# A nanobody against a DUF4242 domain-containing protein

A tryptophan sits on a strand of the target, a DUF4242 domain-containing protein from Polyangiales, near a helix rich in charged side chains. The binder is a 124-residue nanobody. All structures and outcomes here are computational predictions, and none is measured in an assay.

Target: MARIVVDQHFQRPLTEDDYTRTARRLDVRLDEHGAAWRRSYLSQDRFRMTCEFEARDVDAVRDAYLEADVPFDAIWGADVSAVEDYPELLEKLNEVEGELEEASAPRRTRRRSRSHQEARH

Starting nanobody: QVQLQESGGGLVQPGGSLRLSCAASGRTSSIQIMGWFRQAPGKGREFVASIRWSDGDTDYTDSVKGRFTISRDNAKNTMYLQMNNLKPEDTATYYCARGFPFFDGDFGGSVDHWGQGTQVTVSS

Predicted complex (target, then binder):
């Protein structure tokens, strides 16, 4: 299996309805080609989207998009590097995220999220 | 289309445990997010937990956090709900669901397939 990336742009900001209809239409064709969705990134202004899939090759995903009549700018195969592949970095990142959450909370009161309560005794 | 089949419901005493399963079949390579909803008699269907199929990211309603754990087995296209420290208010029909949420959108609004439901009864 390979990681496949699809870049798209839109002429107007992507709406939830357009996304949902497109995703369901594309879902049918992705399934027929053995491609599985992994994640998507939508720009904050909603004019650009990048989608990631697991598939045998680029052609499996391209054919699904073409058959579903879904426009795209580019489709390419990718090598992946992610913090989850590095246990020591992942542990350090979790520590930093915890510190940022503490720093951004109104200090006073309540930060007693339930999970933190368990960790405190 | 995808088909969802729940199992594992039953009768249990307060403080007990149950493990629900939801097997997905049919068009399973396109599973995006799956989750559990529950419905008590005379009430609306409410969100319990969800899991994003791609990376295993989970979400829970507040009343079950720390007691329920959702998980998945990608190879078997099966989702699980481990329910510990069960309380009478957990009594409901539990439904497996699949959806395509819009990024920051509500999972419940994106559900397009439901299972048939499995009964969980917690009584002393």
């Amino acid at each position: 299996m390979a990681r496949i990336v699809v870049d798209q742009h839109f002429q107007r900001p992507l709406t939830e309805d357009d996304y949902t209809r497109t995703a369901r239409r594309l879902d049918v064709r992705l399934d027929e080609h053995g491609a599985a969705w992994r994640r998507s990134y939508l720009s904050q202004d909603r004019f650009r989207m990048t989608c990631e899939f697991e598939a045998r090759d680029v052609d499996a995903v391209r054919d699904a998009y073409l058959e579903a009549d879904v426009p795209f700018d580019a489709i390419w195969g990718a090598d992946v590097s992610a913090v989850e592949d590095y246990p020591e970095l992942l542990e350090k990142l979790n520590e930093v995220e915890g510190e940022l959450e503490e720093a951004s909370a109104p200090r006073r009161t309540r930060r007693r999220s339930r999970s933190h309560q368990e960790a405190r005794h | 289309q995808v088909q969802l089949q729940e199992s594992g419901g039953g009768l249990v005493q307060p403080g007990g445990s149950l493990r629900l399963s939801c097997a997905a079949s049919g068009r399973t390579s396109s599973i995006q997010i799956m989750g559990w909803f529950r419905q008590a008699p005379g009430k609306g269907r409410e969100f319990v937990a969800s899991i994003r199929w791609s990376d295993g990211d989970t979400d829970y309603t507040d009343s079950v956090k720390g007691r329920f754990t959702i998980s998945r087995d990608n190879a078997k296209n099966t989702m699980y709900l481990q329910m510990n420290n069960l309380k009478p208010e957990d009594t409901a029909t539990y439904y497996c669901a699949r959806g395509f949420p819009f990024f920051d959108g509500d999972f419940g609004g994106s559900v397009d397939h439901w299972g048939q439901g499995t009964q969980v009864t917690v009584s002393s």

Numbering runs sequentially along each chain, without an antibody scheme. Every change is in the nanobody and is compared with the working design, the best so far.

## 1. Positions 31 and 102

Ile31 to Met in CDR1 comes with Phe102 to Met in CDR3. The starting design has no reliable pose, so neither old residue has known contacts. The modelled interface improves, and both changes enter the working design.

Met31 lies against the target's Ala23, Asp27 and Trp37, and Met102 against its Glu16. A flexible, nonpolar chain may fit well between helix and tryptophan, but the two effects cannot be separated.

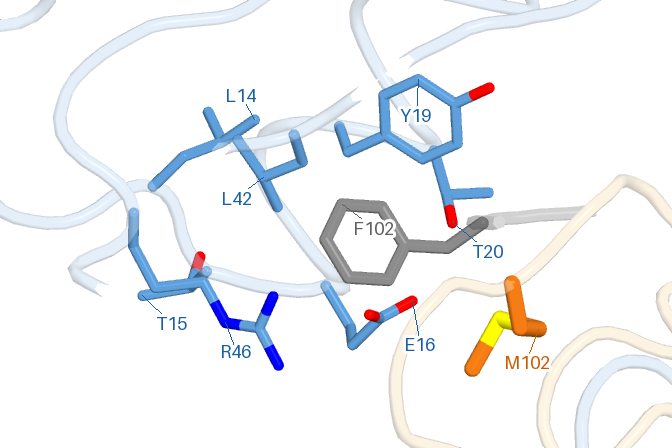
Phe102 to Met, with the old side chain gray, the new one orange, and target residues including Glu16 and Tyr19 blue. Dashes in these pictures mark polar contacts in a single prediction; the discussion ignores those that don't recur across predictions.

## 2. Positions 101 and 102

Pro101 to Tyr and Met102 to Ala replace CDR3 residues touching the target's Trp37 and Glu16, respectively. Predicted binding is essentially unchanged, and neither is kept.

In a shifted pose, Tyr101 meets target Tyr19 and Trp37, while Ala102 only grazes Glu16 and Tyr19. A gain at one position may offset a loss at the other.

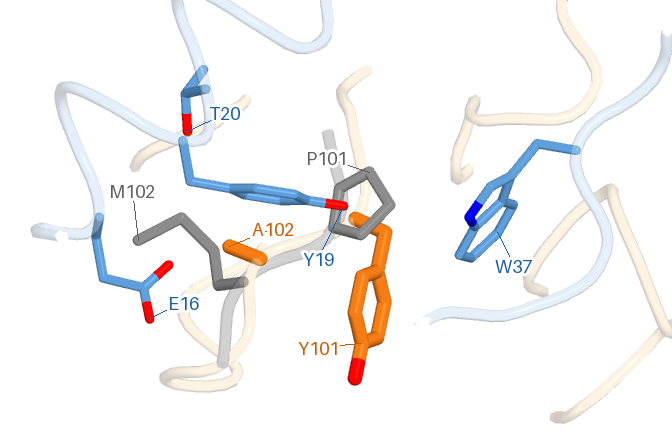
Pro101 to Tyr and Met102 to Ala, with target Glu16, Tyr19, Thr20 and Trp37.

## 3. Position 27

Arg27 to Asp alters a CDR1 residue that forms a salt bridge with the target's Asp27 and touches its Val28. The variant is predicted to bind far worse and is dropped.

No reliable pose remains. The likely cause is charge reversal, which turns attraction to an acidic stretch of helix into repulsion.

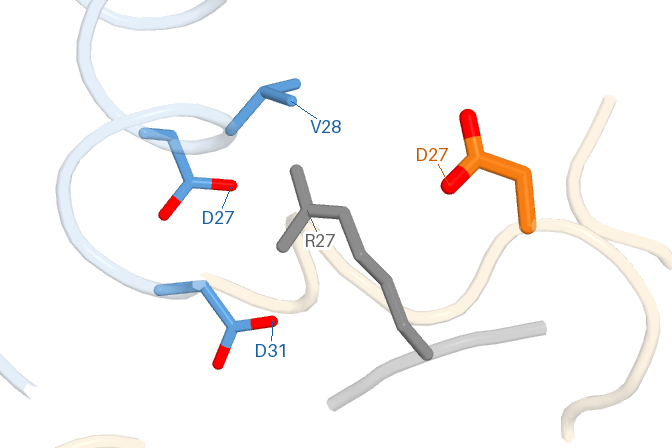
Arg27 to Asp, laid onto the earlier design's pose, with target Asp27, Val28 and Asp31.

## 4. Positions 29 and 104

Ser29 to Arg is paired with Asp104 to Pro. Ser29, in CDR1, hydrogen-bonds to target Asp27; Asp104, in CDR3, has a salt bridge to target Arg46 and a backbone hydrogen bond to Glu16. Together the changes are expected to hurt, and both are discarded.

The pose moves. Arg29 pairs with target Asp27, and the binder's Arg27 switches to Asp31. Pro104 only brushes Arg46, and both it and binder Phe103 lack the earlier backbone bonds to Glu16. These CDR3 losses may outweigh the new salt bridges.

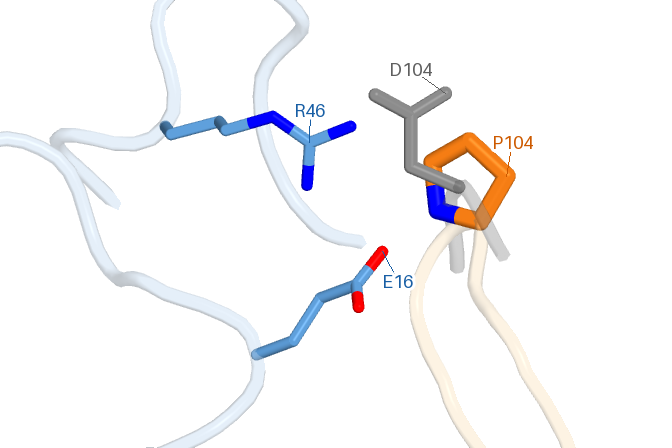
Asp104 to Pro, with target Glu16 and Arg46.

## 5. Position 107

Phe107 to Met alters a CDR3 residue with no lasting target contact. The modelled interface is about as good as before, so Phe107 stays.

Met107 finds no steady partner either, which probably explains the result, despite added packing by binder Phe100 and Pro101.

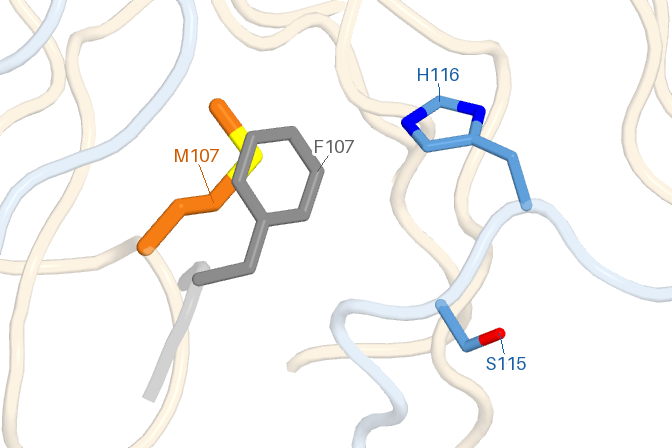
Phe107 to Met, with target Ser115 and His116.

## 6. Position 29

Ser29 to Leu replaces the hydroxyl that bonds to target Asp27. This change is expected to help and joins the working design.

Leu29 rests on the target's Asp27, Val28 and Asp31. As the pose adjusts, binder Ser30 takes up a hydrogen bond to Asp27 and touches Trp37, while binder Arg27 moves its salt bridge to Asp31. Leucine probably covers a nonpolar spot on the helix while its neighbours satisfy the acids.

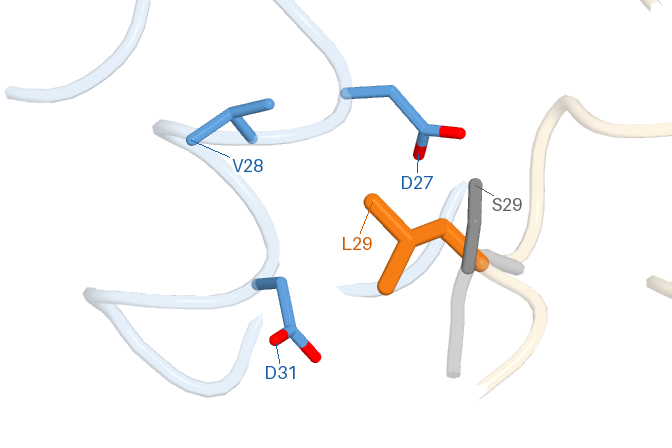
Ser29 to Leu, with target Asp27, Val28 and Asp31.

## 7. Position 104

Asp104 to Arg reverses a charge that pairs with target Arg46 but also lies near the like-charged Glu16, to which it makes a backbone hydrogen bond. Predicted binding is reduced, and Asp104 is retained.

Arg104 makes no steady contact, and binder Pro101 and Phe103 come away from target Tyr19. The attraction to Arg46 seems to matter more than the repulsion from Glu16.

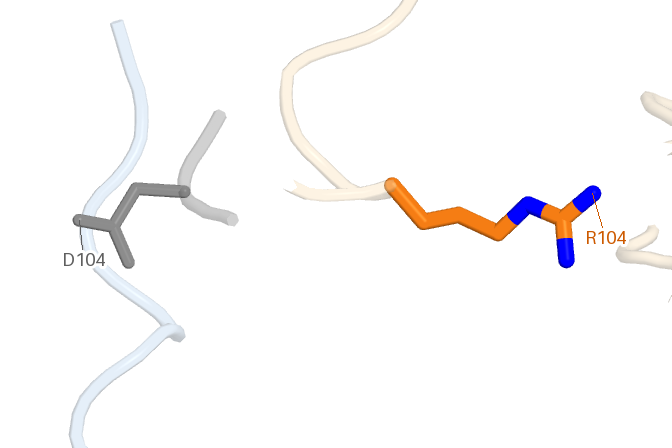
Asp104 to Arg, with the old binder laid onto the new pose and no target residue close enough to draw.

## 8. Position 102

Met102 to Phe restores the starting residue at a position touching target Glu16. The design is predicted to bind better, and the change is carried forward.

Phe102 contacts the target's Glu16, Tyr19, Leu42 and Arg46, and the shifted pose brings binder Phe103 onto Ser40 and Met49. The adjacent rings appear to fill a largely nonpolar patch between helix and strands. This hints that Met31 drove the gain in step 1, though it is never tested alone.

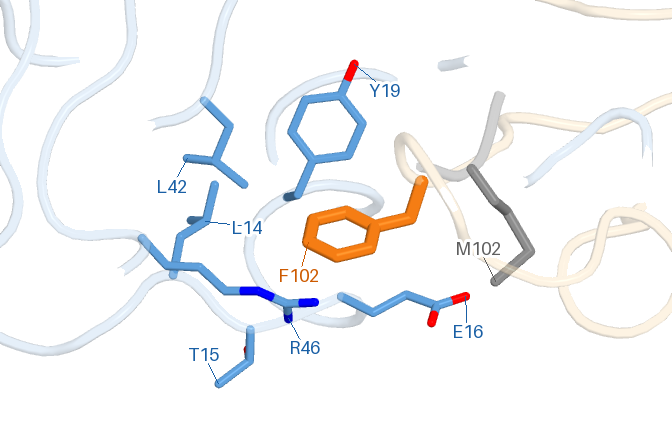
Met102 to Phe, with the old binder laid onto the new pose and target residues including Glu16, Tyr19, Leu42 and Arg46.

## 9. Positions 54 and 103

Ser54 to Asn accompanies Phe103 to Thr. Ser54, in CDR2, touches target Trp37 and makes a backbone hydrogen bond with Arg38; Phe103 covers target Tyr19, Ser40, Leu42 and Met49. The modelled interface deteriorates sharply, and the pair is set aside.

Asn54 bonds to the backbone of target Trp37 and Arg38, but Thr103 merely skims Glu16 as the pose shifts. Losing the ring's nonpolar contacts is the likelier cause, although the changes are not separated.

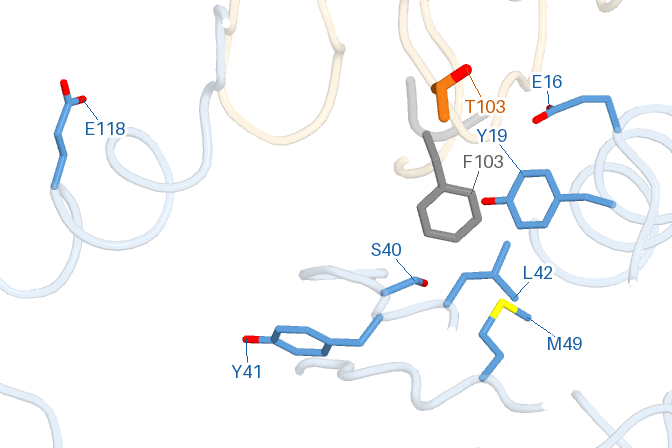
Phe103 to Thr, with target residues including Tyr19, Ser40, Leu42 and Met49.

## 10. Positions 102 and 112

Phe102 to Trp and Asp112 to Thr are both in CDR3. Phe102 contacts target Glu16, Tyr19, Leu42 and Arg46, and Asp112 forms a salt bridge with target Arg24. Predicted binding falls, so the working design stands.

Trp102 keeps those partners and adds Leu14 and Thr15. Thr112 touches Arg24 without a charge to pair with it, and binder Arg52 leaves target Trp37. Either the lost salt bridge or a pose displaced by the larger ring could be responsible.

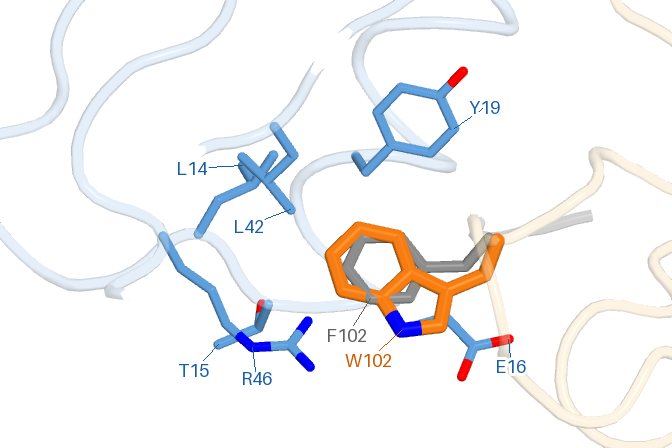
Phe102 to Trp, with target Leu14, Thr15, Glu16, Tyr19, Leu42 and Arg46.

## 11. Positions 57 and 103

Asp57 to Tyr is combined with Phe103 to Tyr. Asp57, in CDR2, hardly reaches target Gln117, whereas Phe103 sits on target Tyr19, Ser40, Leu42 and Met49. This is expected to hurt considerably, and neither change is kept.

Tyr57 stays peripheral, brushing target Glu118. In the altered pose, Tyr103 keeps Ser40 and Leu42 but loses Tyr19 and Met49. Its hydroxyl may be hard to bury there, though a cost from Tyr57 cannot be excluded.

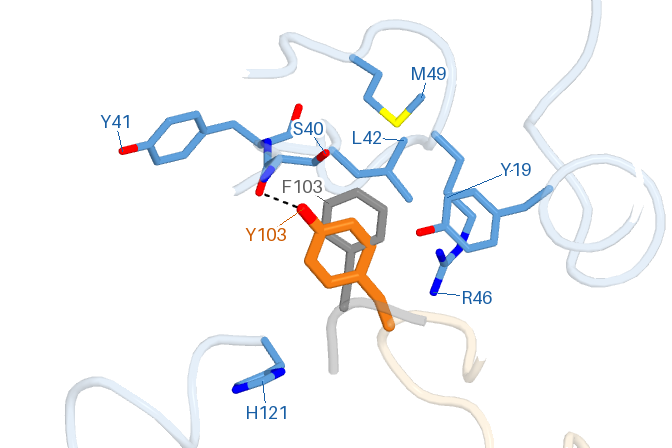
Phe103 to Tyr, with target residues including Tyr19, Ser40, Leu42 and Met49.

## 12. Position 29

Leu29 to Asn puts a polar group of similar size where leucine touches target Asp27, Val28 and Asp31. Predicted binding is greatly reduced, and Leu29 remains.

Asn29 still meets both acids but misses Val28, and binder Ser30 loses its hydrogen bonds to Asp27 as the pose moves. This suggests that nonpolar contact with Val28 helps hold CDR1 in place.

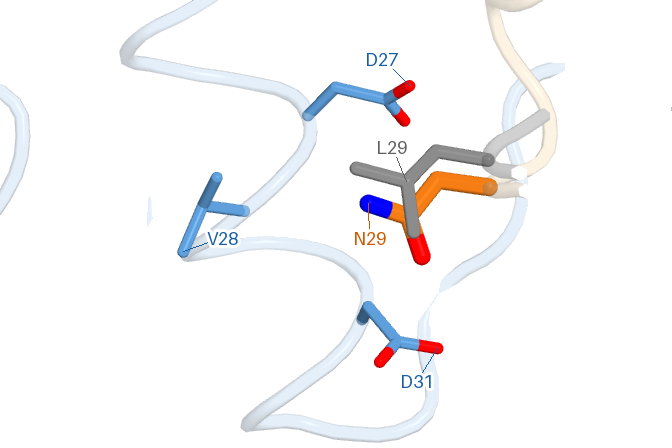
Leu29 to Asn, with target Asp27, Val28 and Asp31.

## 13. Positions 29 and 105

Leu29 to Phe comes with Gly105 to Arg. Leu29 lies on target Asp27, Val28 and Asp31, while Gly105, in CDR3, has no stable contact. The variant is predicted to bind much worse and is not adopted.

The pose shifts, with Phe29 trading target Asp31 for Arg24 and Arg105 forming a salt bridge to Glu16. The contacts do not explain so large a loss; the ring may fit poorly, or the loop may need glycine's flexibility.

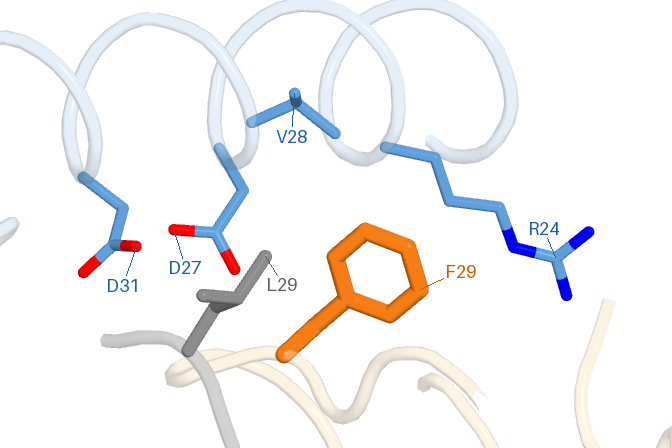
Leu29 to Phe, with target Arg24, Asp27, Val28 and Asp31.

## 14. Position 52

Arg52 to Leu alters a CDR2 residue resting against target Trp37. Predicted binding holds about level, and the working design keeps Arg52.

Leu52 touches the same ring in a shifted pose, so the contact probably does not depend on charge.

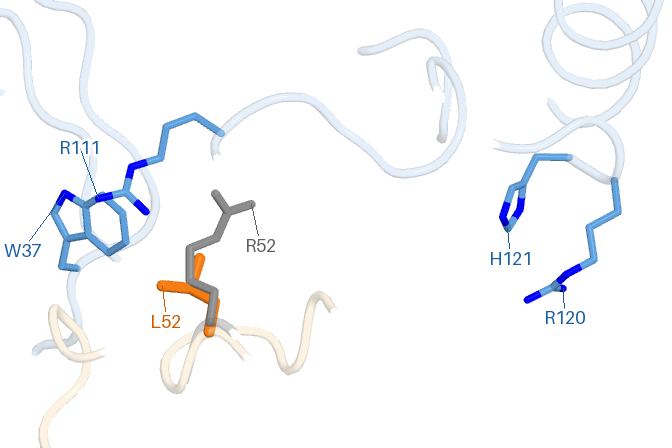
Arg52 to Leu, with target Trp37, Arg111, Arg120 and His121.

## 15. Positions 54 and 100

Ser54 to Asn is paired with Phe100 to Tyr. Ser54 contacts target Trp37 and Arg38, and Phe100, in CDR3, lies along target Ala23, Arg24 and Asp27. The modelled interface improves, and both changes are kept.

Asn54 again bonds to the backbone of target Trp37 and Arg38. Tyr100 preserves the ring's packing and adds a hydrogen bond to Asp27 and a backbone bond to Thr20, while binder Phe102 reaches target Leu14 in the adjusted pose. Either change could contribute. Asn54 is tolerated here, which points further toward Thr103 as the problem in step 9.

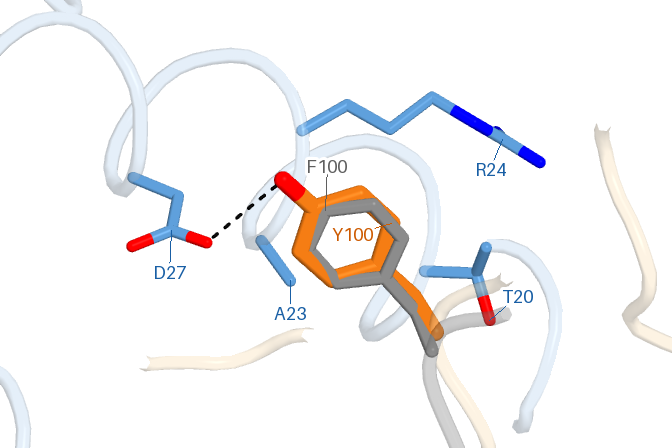
Phe100 to Tyr, with target Thr20, Ala23, Arg24 and Asp27.

## The resulting design

The best design overall comes from step 15 and carries Ser29 to Leu, Ile31 to Met, Ser54 to Asn and Phe100 to Tyr. It is predicted to bind far better than the start, with a confidently modelled interface.

Final nanobody: QVQLQESGGGLVQPGGSLRLSCAASGRTLSMQIMGWFRQAPGKGREFVASIRWNDGDTDYTDSVKGRFTISRDNAKNTMYLQMNNLKPEDTATYYCARGYPFFDGDFGGSVDHWGQGTQVTVSS

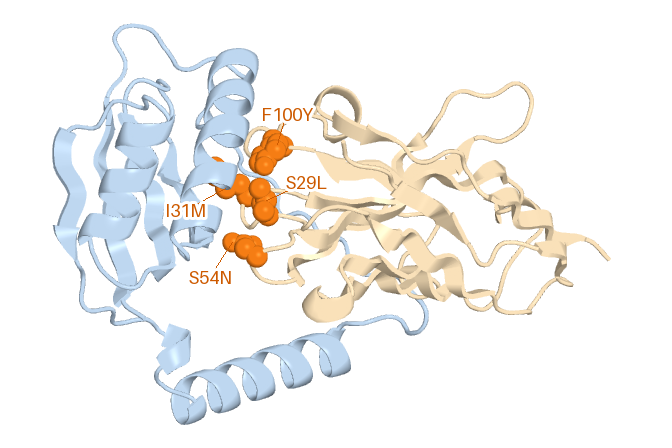
The final complex, with the target pale blue, the binder pale orange and side chains that differ from the start as orange spheres.

## What this target wants

Along the target's helix, the predictions favor nonpolar packing flanked by complementary charges. The binder's Leu29 covers Val28, its Met31 bridges Ala23 and Trp37, and its Ser30 and Tyr100 hydrogen-bond to Asp27. Binder Arg27 pairs with target Asp31, and binder Asp112 with target Arg24.

The target's patch around Tyr19, Leu42 and Met49 is best served in the models by phenylalanines at binder positions 102 and 103. At target Trp37, binder position 52 accepts arginine or leucine, and Asn54 bonds to the strand's backbone.

The predictions argue against an acid at binder position 27, a small polar residue at 29, and arginine at 104, even though Asp104 is not among the final contacts. With less certainty, since these were tried only in pairs, they also discourage threonine or tyrosine at 103, proline at 104, and removing the charge at 112.